# Designing a minibinder against a DUF4326 protein

The target is a DUF4326 domain-containing protein, possibly just one domain of it: MKPDITVVNKHHKAVGEYIGRGSPLGNPIPINNEIGDTRTVVIAKYKVWLDQKIADEDPVVCNELNRLAHIVMQDKPLRLVCYCKPQACHGDVIRAVLLKALKDLK

The starting design is a 70-residue minibinder: GPPPANSADSPSAGYTPEQIAAGNAAIAVFLELELEDLKEWVDSEEYDEKYGKYQPNLKKAFKEYIKSQQ

The predicted pose of the binder on its target:
């Protein structure tokens, strides 16, 4: 069984689970080129933030991750909707976390 | 509505296609590697040639992530 998780851009009429600003998994870390917080740097920082939230068992973040994982466990496609694609974004981090968690469950 | 200009959700501005491509590829590698392989990769000549020269602050960010996992 191969999980089907794709990050999609909302401007392309995507239907799925919103992960952008205002959602539980939204990236709280702003881009600030003046201090070197470019898009890719912010994505790496988002991974630190997300791993911390998981380790702390933060209920808002963990409940949302579990909800998303449950969709994939039902063999349904999961579309993570943001505004960023085709550029890398925090959605790629969420996809990686979910895929690893599902792989570990077997 | 669309995200604020400085939001990580917003489109990149002012980056060359080469910088965008290198950034996307570096993130893909970052998310695929296990921690020990990541440590080796980020200090490699391959990293510097393929990614570091296009994304100068990214190595520091990956090293901060590595530190957070120890």
């Amino acid at each position: 069984m191969k999980p089907d998780i794709t990050v999609v851009n909302k401007h392309h009429k995507a239907v799925g689970e919103y992960i952008g600003r205002g959602s539980p998994l939204g990236n709280p870390i702003p881009i600030n080129n003046e201090i070197g917080d470019t898009r890719t740097v912010v994505i790496a920082k988002y991974k630190v933030w997300l791993d911390q939230k998981i380790a702390d068992e933060d209920p808002v973040v963990c409940n949302e991750l579990n909800r998303l994982a449950h969709i994939v466990m039902q063999d349904k496609p999961l579309r993570l909707v943001c505004y960023c694609k085709p550029q890398a974004c925090h959605g790629d981090v969420i996809r990686a976390v979910l895929l690893k968690a599902l792989k570990d469950l077997k | 509505g669309p995200p604020p200009a400085n939001s990580a959700d917003s489109p990149s501005a002012g980056y060359t296609p080469e910088q965008i491509a290198a950034g996307n590829a570096a993130i893909a590698v970052f998310l695929e590697l296990e921690l020990e392989d990541l440590k080796e990769w980020v200090d490699s000549e391959e990293y510097d040639e393929k990614y570091g020269k296009y994304q100068p602050n990214l190595k520091k960010a990956f090293k901060e992530y590595i530190k957070s996992q120890q």

The site has a helical part and a loop part. Binder helices 1 and 4 lie against the target helix carrying Thr40, Val41, Ala44, Lys47, Val48 and Asp51, and helix 1 also reaches target Gln87, Ala88, Asp92 and Val93. The binder's long N-terminal loop runs past target Arg21, Ile31, Arg39 and Tyr83.

All structures and effects on binding here are computed predictions, not measurements. Each round applies one or more replacements to the running best, initially the starting design.

## The helix-to-helix face

Round 1 changes leucine 58 to phenylalanine and tyrosine 65 to tryptophan, both in helix 4. Leu58 rests against target Thr40 and Val41, while Tyr65 contacts Val48 and hydrogen-bonds to Lys47 and Asp51. The pair is predicted to be strongly deleterious. No reliable bound arrangement emerges, perhaps because one or both larger rings crowd the target helix.

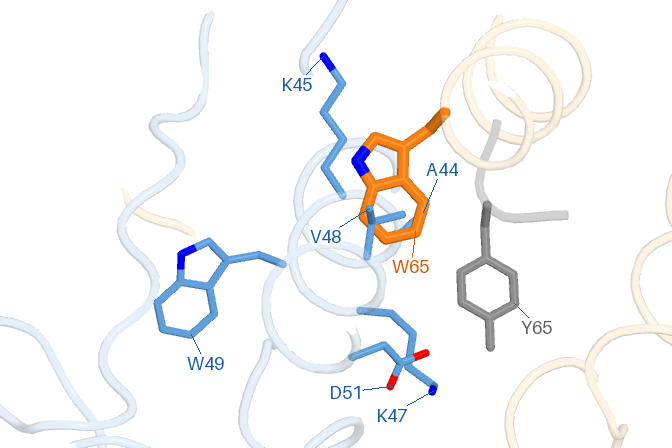
Tyrosine 65 to tryptophan, overlaid on the earlier pose, with the old side chain gray, the new one orange and target residues including Lys47, Val48 and Asp51 blue. Dashes in these pictures mark polar contacts in a single prediction; the text counts only contacts that most of the models share.

Round 2 changes leucine 31 to tryptophan in helix 1, where the leucine nestles among target Lys47, Asp92, Val93 and Ala96. The variant underperforms badly in silico. The binder cannot be placed with confidence, and the indole is probably too large for this spot.

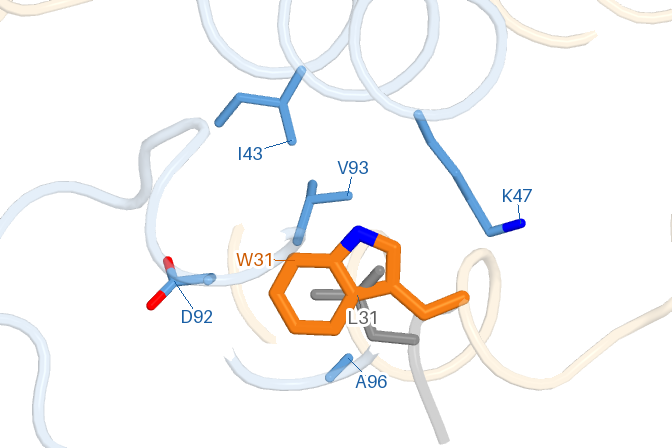
Leucine 31 to tryptophan, among target Ile43, Lys47, Asp92, Val93 and Ala96.

Round 3 changes alanine 61 to proline, at a helix 4 contact with target Val41. The predicted effect is strongly deleterious. Proline still touches Val41, but a distant backbone hydrogen bond between binder Asn6 and target Ile31 disappears. Lacking an amide hydrogen, proline may distort the helix and shift the binder.

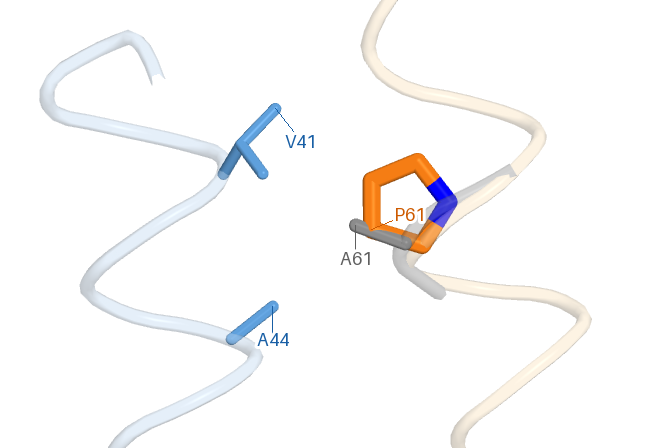
Alanine 61 to proline, beside target Val41 and Ala44.

Round 4 changes tyrosine 65 to aspartate and glutamine 69 to tyrosine. Both original residues hydrogen-bond from helix 4 to target Asp51, and Tyr65 also engages Lys47 and Val48. In silico, the pair falls far below the running best. Asp65 forms a salt bridge with target Lys47 but sits near Asp51, Tyr69 hydrogen-bonds to both, and binder Ser12 loses its bonds to target Arg39 and Gln87. Repulsion between the aspartates is a plausible cause, though it is not isolated.

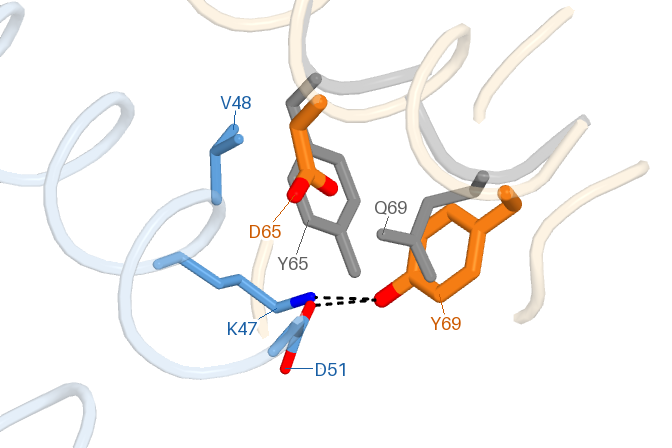
Tyrosine 65 to aspartate and glutamine 69 to tyrosine, with target Lys47, Val48 and Asp51.

Round 5 changes alanine 61 to leucine and glutamine 69 to valine, altering the contacts with target Val41 and Asp51 respectively. This is predicted to be highly deleterious, and it yields no trustworthy complex. Leucine may overfill a tight gap, and valine's side chain cannot hydrogen-bond, so either could be responsible.

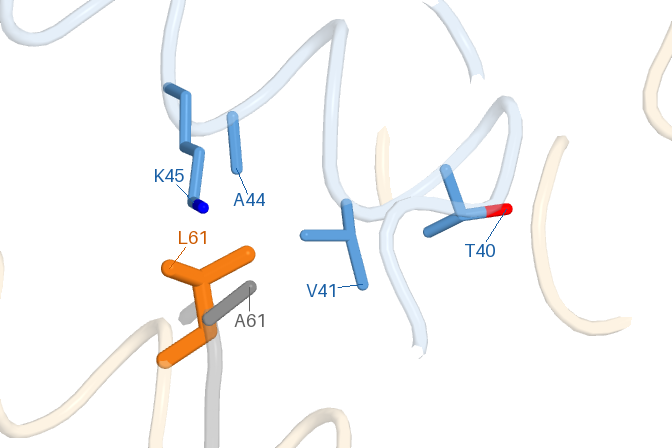
Alanine 61 to leucine, near target Thr40, Val41, Ala44 and Lys45.

Round 6 changes phenylalanine 30 to glutamate and alanine 61 to glycine. Phe30, in helix 1, covers target Ala44 and Lys47, while Ala61 meets Val41. The variant underperforms by a wide margin in silico, with its placement left uncertain. Glutamate gives up a broad nonpolar surface and glycine tends to loosen helices, and both may contribute.

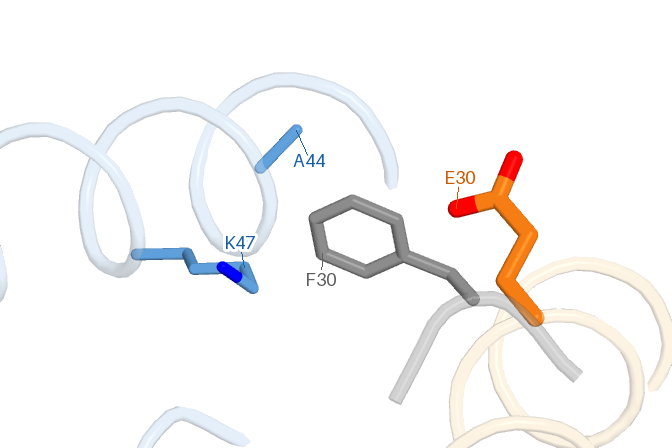
Phenylalanine 30 to glutamate, facing target Ala44 and Lys47.

## The rim and the ends of the helices

Round 7 changes serine 7 to threonine in the N-terminal loop, where serine just grazes target Ile31. The replacement is predicted to be deleterious. Thr7 finds no lasting partner, and the loop loses hydrogen bonds to target Ile31 and Arg39. The branched side chain may favor a different loop shape.

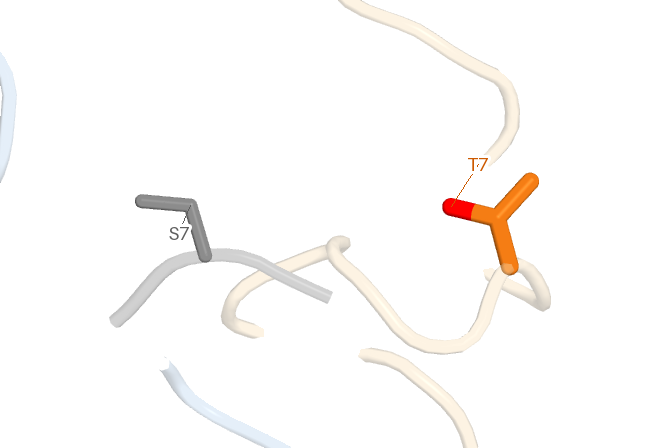
Serine 7 to threonine, with the old binder overlaid on the new pose and no target residue near enough to draw.

Round 8 changes serine 7 to aspartate and glutamate 34 to proline. These loop residues only brush target Ile31 and Lys100 respectively. The pair underperforms in silico. Neither new residue holds a contact, and binder Ser12 loses its hydrogen bond to target Arg39, which suggests an indirect effect on the loop.

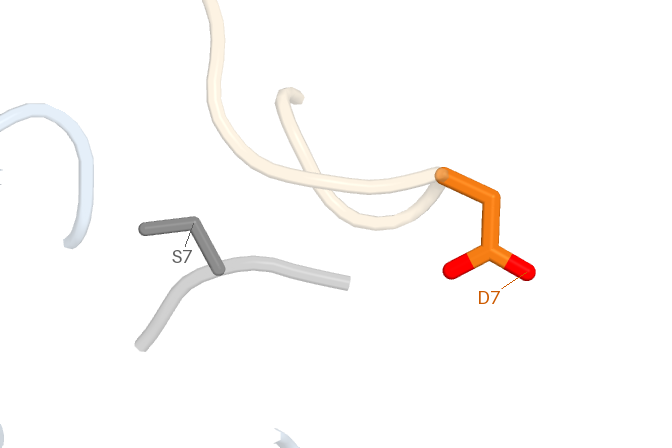
Serine 7 to aspartate, with the old binder superimposed on the new pose and no target residue in drawing range.

Round 9 changes leucine 31 to methionine, at the target patch formed by Lys47, Asp92, Val93 and Ala96. The prediction is strongly deleterious, with no dependable pose. Since methionine is also nonpolar and similar in size, the patch seems to prefer leucine's compact, branched shape.

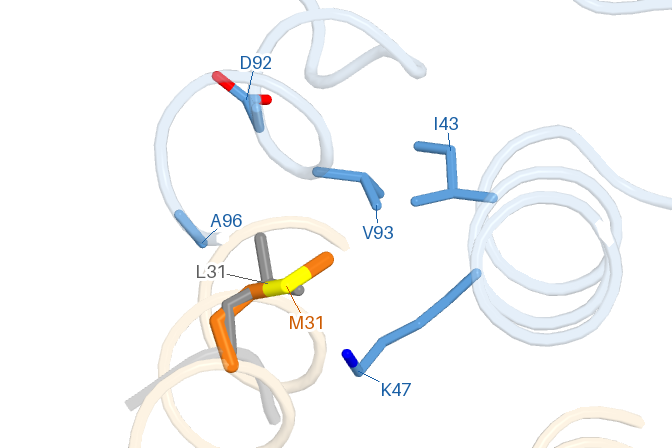
Leucine 31 to methionine, among target Ile43, Lys47, Asp92, Val93 and Ala96.

Round 10 changes glycine 1 to methionine and glutamine 69 to lysine. The Gly1 backbone hydrogen-bonds to target Tyr83, and Gln69 to target Asp51. The variant outperforms the starting design in silico, and both replacements enter the running best. Met1 only skims Tyr83, whereas Lys69 makes a salt bridge with Asp51, and binder Gln55 gains packing against target Thr40. The charge pair is the likelier source of the gain, although the replacements are tested together.

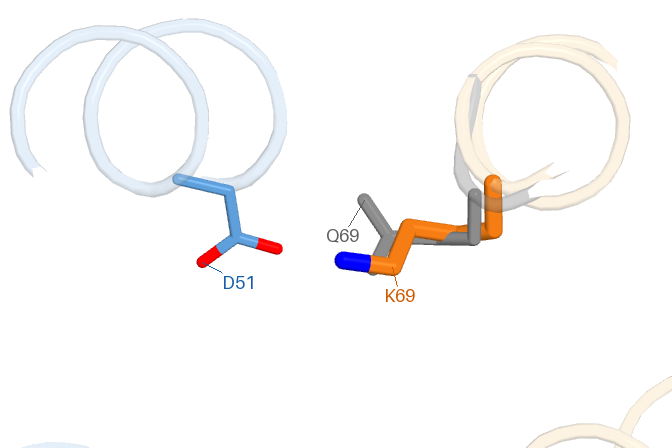
Glutamine 69 to lysine, opposite target Asp51.

## The N-terminal loop and the Arg39 region

Round 11 changes aspartate 9 to glycine. In the running best, this loop aspartate touches target Gly20 and hydrogen-bonds to His90 and the backbones of Arg21 and Cys84. The replacement is predicted to be deleterious. Gly9 keeps no stable contact, and other binder contacts with target Asn33, Pro86 and Gln87 are lost. Aspartate probably anchors the loop.

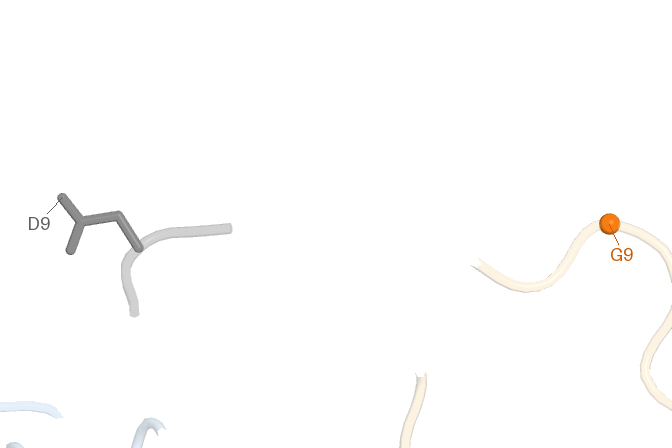
Aspartate 9 to glycine, with the old binder laid over the new pose and no target residue close enough to show.

Round 12 changes tyrosine 15 to glutamate, at a loop position that hydrogen-bonds to target Asn33. This is predicted to be beneficial and is carried forward. Glu15 makes only a glancing contact with target Gln87, so the contacts do not explain the gain.

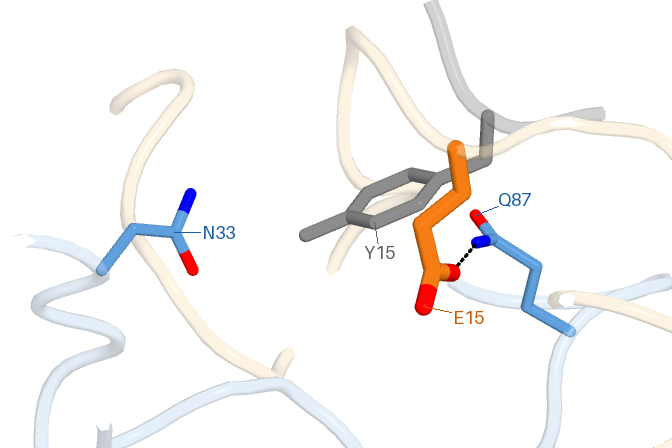
Tyrosine 15 to glutamate, with target Asn33 and Gln87.

Round 13 changes methionine 1 to glycine and asparagine 24 to aspartate. Met1 lightly touches target Tyr83, while Asn24, in helix 1, contacts Gln87 and hydrogen-bonds to the backbones of Pro86 and Ala88. The pair outperforms in silico and becomes the running best. Gly1 recovers its bond to Tyr83, and Asp24 adds a salt bridge with target Arg39 while still engaging Gln87 and Ala88. Elsewhere, binder Asn57 reaches target Gly36, while binder Ala8 and Asp9 shed some contacts. Pairing with the arginine plausibly helps, but the restored glycine may share the credit.

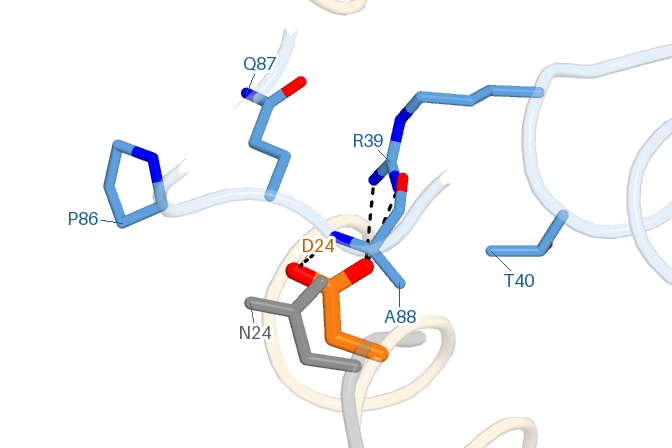
Asparagine 24 to aspartate, near target Arg39, Thr40, Pro86, Gln87 and Ala88.

Round 14 changes asparagine 6 to proline and proline 11 to valine. Asn6 pairs its backbone with that of target Ile31, and Pro11 grazes target Gln87. The result is predicted to be neutral, so the running best stands. Neither new residue stays in touch with the target, while binder Leu31 gains contact with target Ala96. The Ile31 bond appears dispensable in this setting.

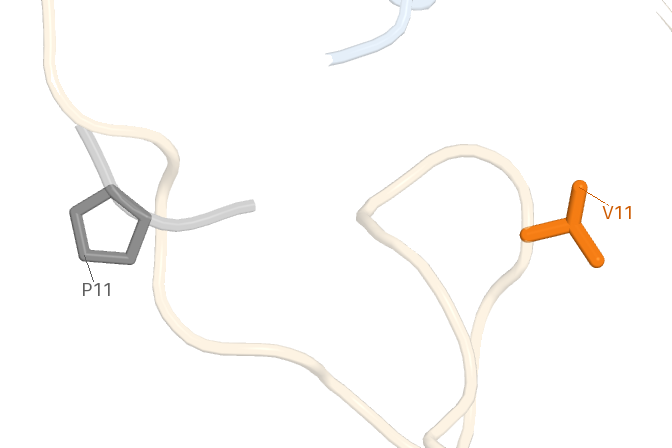
Proline 11 to valine, with the old binder overlaid on the new pose and no target residue near enough to appear.

## Helix contacts and their loop neighbors

Round 15 changes leucine 31 to lysine, where leucine now lies against target Asp92 and Val93. The variant underperforms severely in silico. Lys31 ends up near target Arg95, and binder contacts with target Thr40, Val41 and Ala44 are lost, despite some new loop contacts. Like-charge repulsion and the loss of leucine's fit probably unseat the helices.

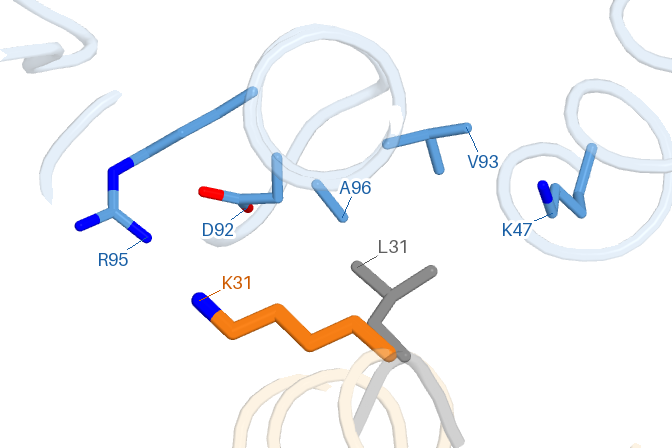
Leucine 31 to lysine, with target Lys47, Asp92, Val93, Arg95 and Ala96.

Round 16 changes glycine 1 to phenylalanine and aspartate 24 to serine. Gly1 bonds to target Tyr83, and Asp24 engages target Arg39, Gln87 and Ala88. The pair is predicted to be strongly deleterious. Phe1 has no persistent contact, Ser24 only brushes target Thr40 and Ala88, and binder Gln55 loses its hydrogen bond to Thr40. The missing salt bridge is a likely cause, but position 1 again changes alongside it.

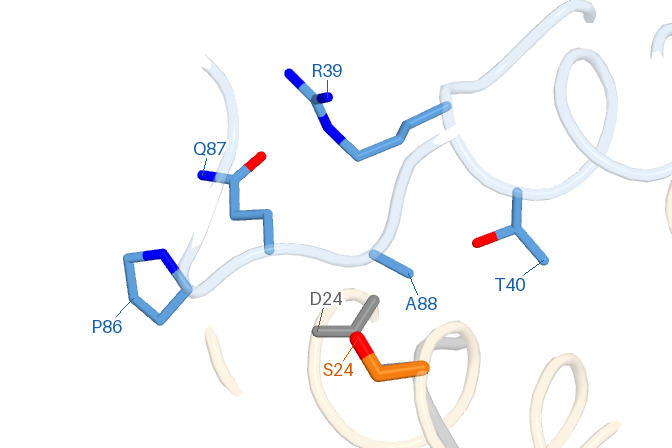
Aspartate 24 to serine, near target Arg39, Thr40, Pro86, Gln87 and Ala88.

Round 17 changes asparagine 6 to aspartate, at the backbone link to target Ile31. The effect is neutral in silico, and the replacement is not kept. Asp6 instead touches target Gly20 and hydrogen-bonds to the Arg21 backbone, apparently an even trade.

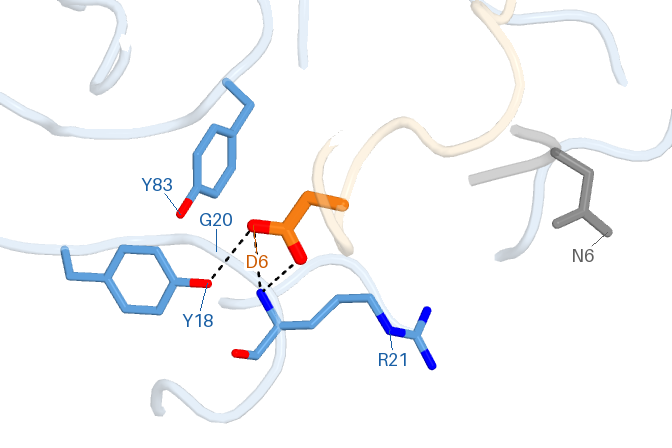
Asparagine 6 to aspartate, with the old binder overlaid on the new pose beside target Tyr18, Gly20, Arg21 and Tyr83.

Round 18 changes tyrosine 65 to phenylalanine. The tyrosine lies across target Lys47 and Val48 and hydrogen-bonds to Asp51. This is predicted to be neutral, and tyrosine stays. Phe65 preserves the packing without the hydrogen bond, suggesting that the ring matters more than the hydroxyl, at least with binder Lys69 present.

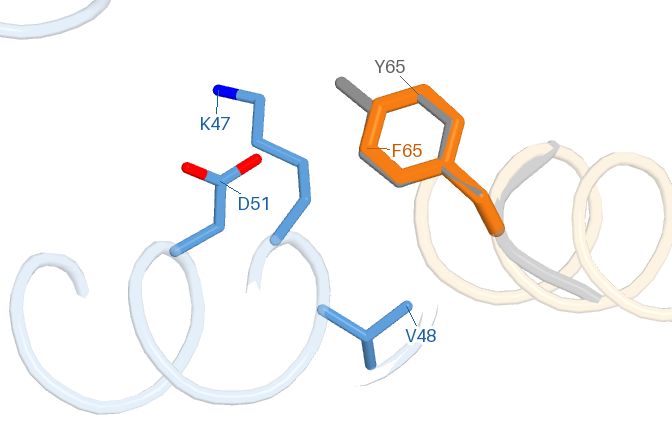
Tyrosine 65 to phenylalanine, against target Lys47, Val48 and Asp51.

## The whole interface

The best design overall comes from round 13 and far outperforms the start in silico. It carries tyrosine 15 to glutamate, asparagine 24 to aspartate and glutamine 69 to lysine, with Gly1 restored.

Its sequence is: GPPPANSADSPSAGETPEQIAAGDAAIAVFLELELEDLKEWVDSEEYDEKYGKYQPNLKKAFKEYIKSKQ

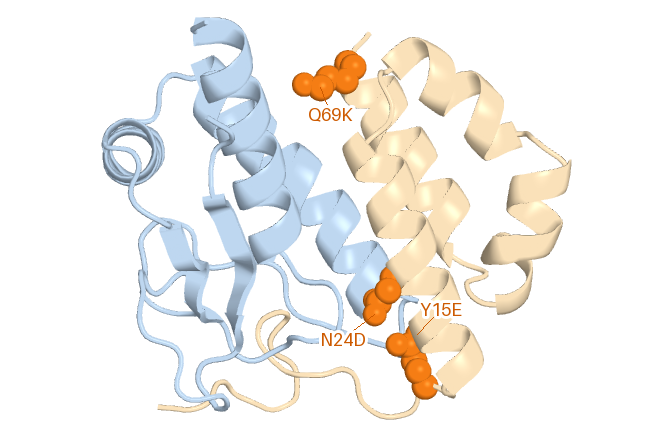
The final complex, with the target pale blue, the binder pale orange and the side chains that differ from the start as orange spheres.

The predictions favor a closely fitted nonpolar core flanked by complementary charges. On the binder, that means leucine at 31, probably a small helix-forming alanine at 61, and tyrosine or phenylalanine at 65. Ile27, Phe30, Leu58 and Phe62 complete the packing, though none is tested alone. Around this core, the favored design sets aspartate 24 against target Arg39 and lysine 69 against target Asp51. In the binder's loop it keeps Gly1, Ser7 and the anchoring Asp9 and takes glutamate at 15, while positions 6 and 11 appear tolerant.

The predictions argue against bulk, extra flexibility or positive charge at 31, proline at 61, and removing the side chain at 9. Less certainly, because the evidence comes from paired replacements, they also disfavor enlarging the helix 4 contacts and placing an acid next to target Asp51.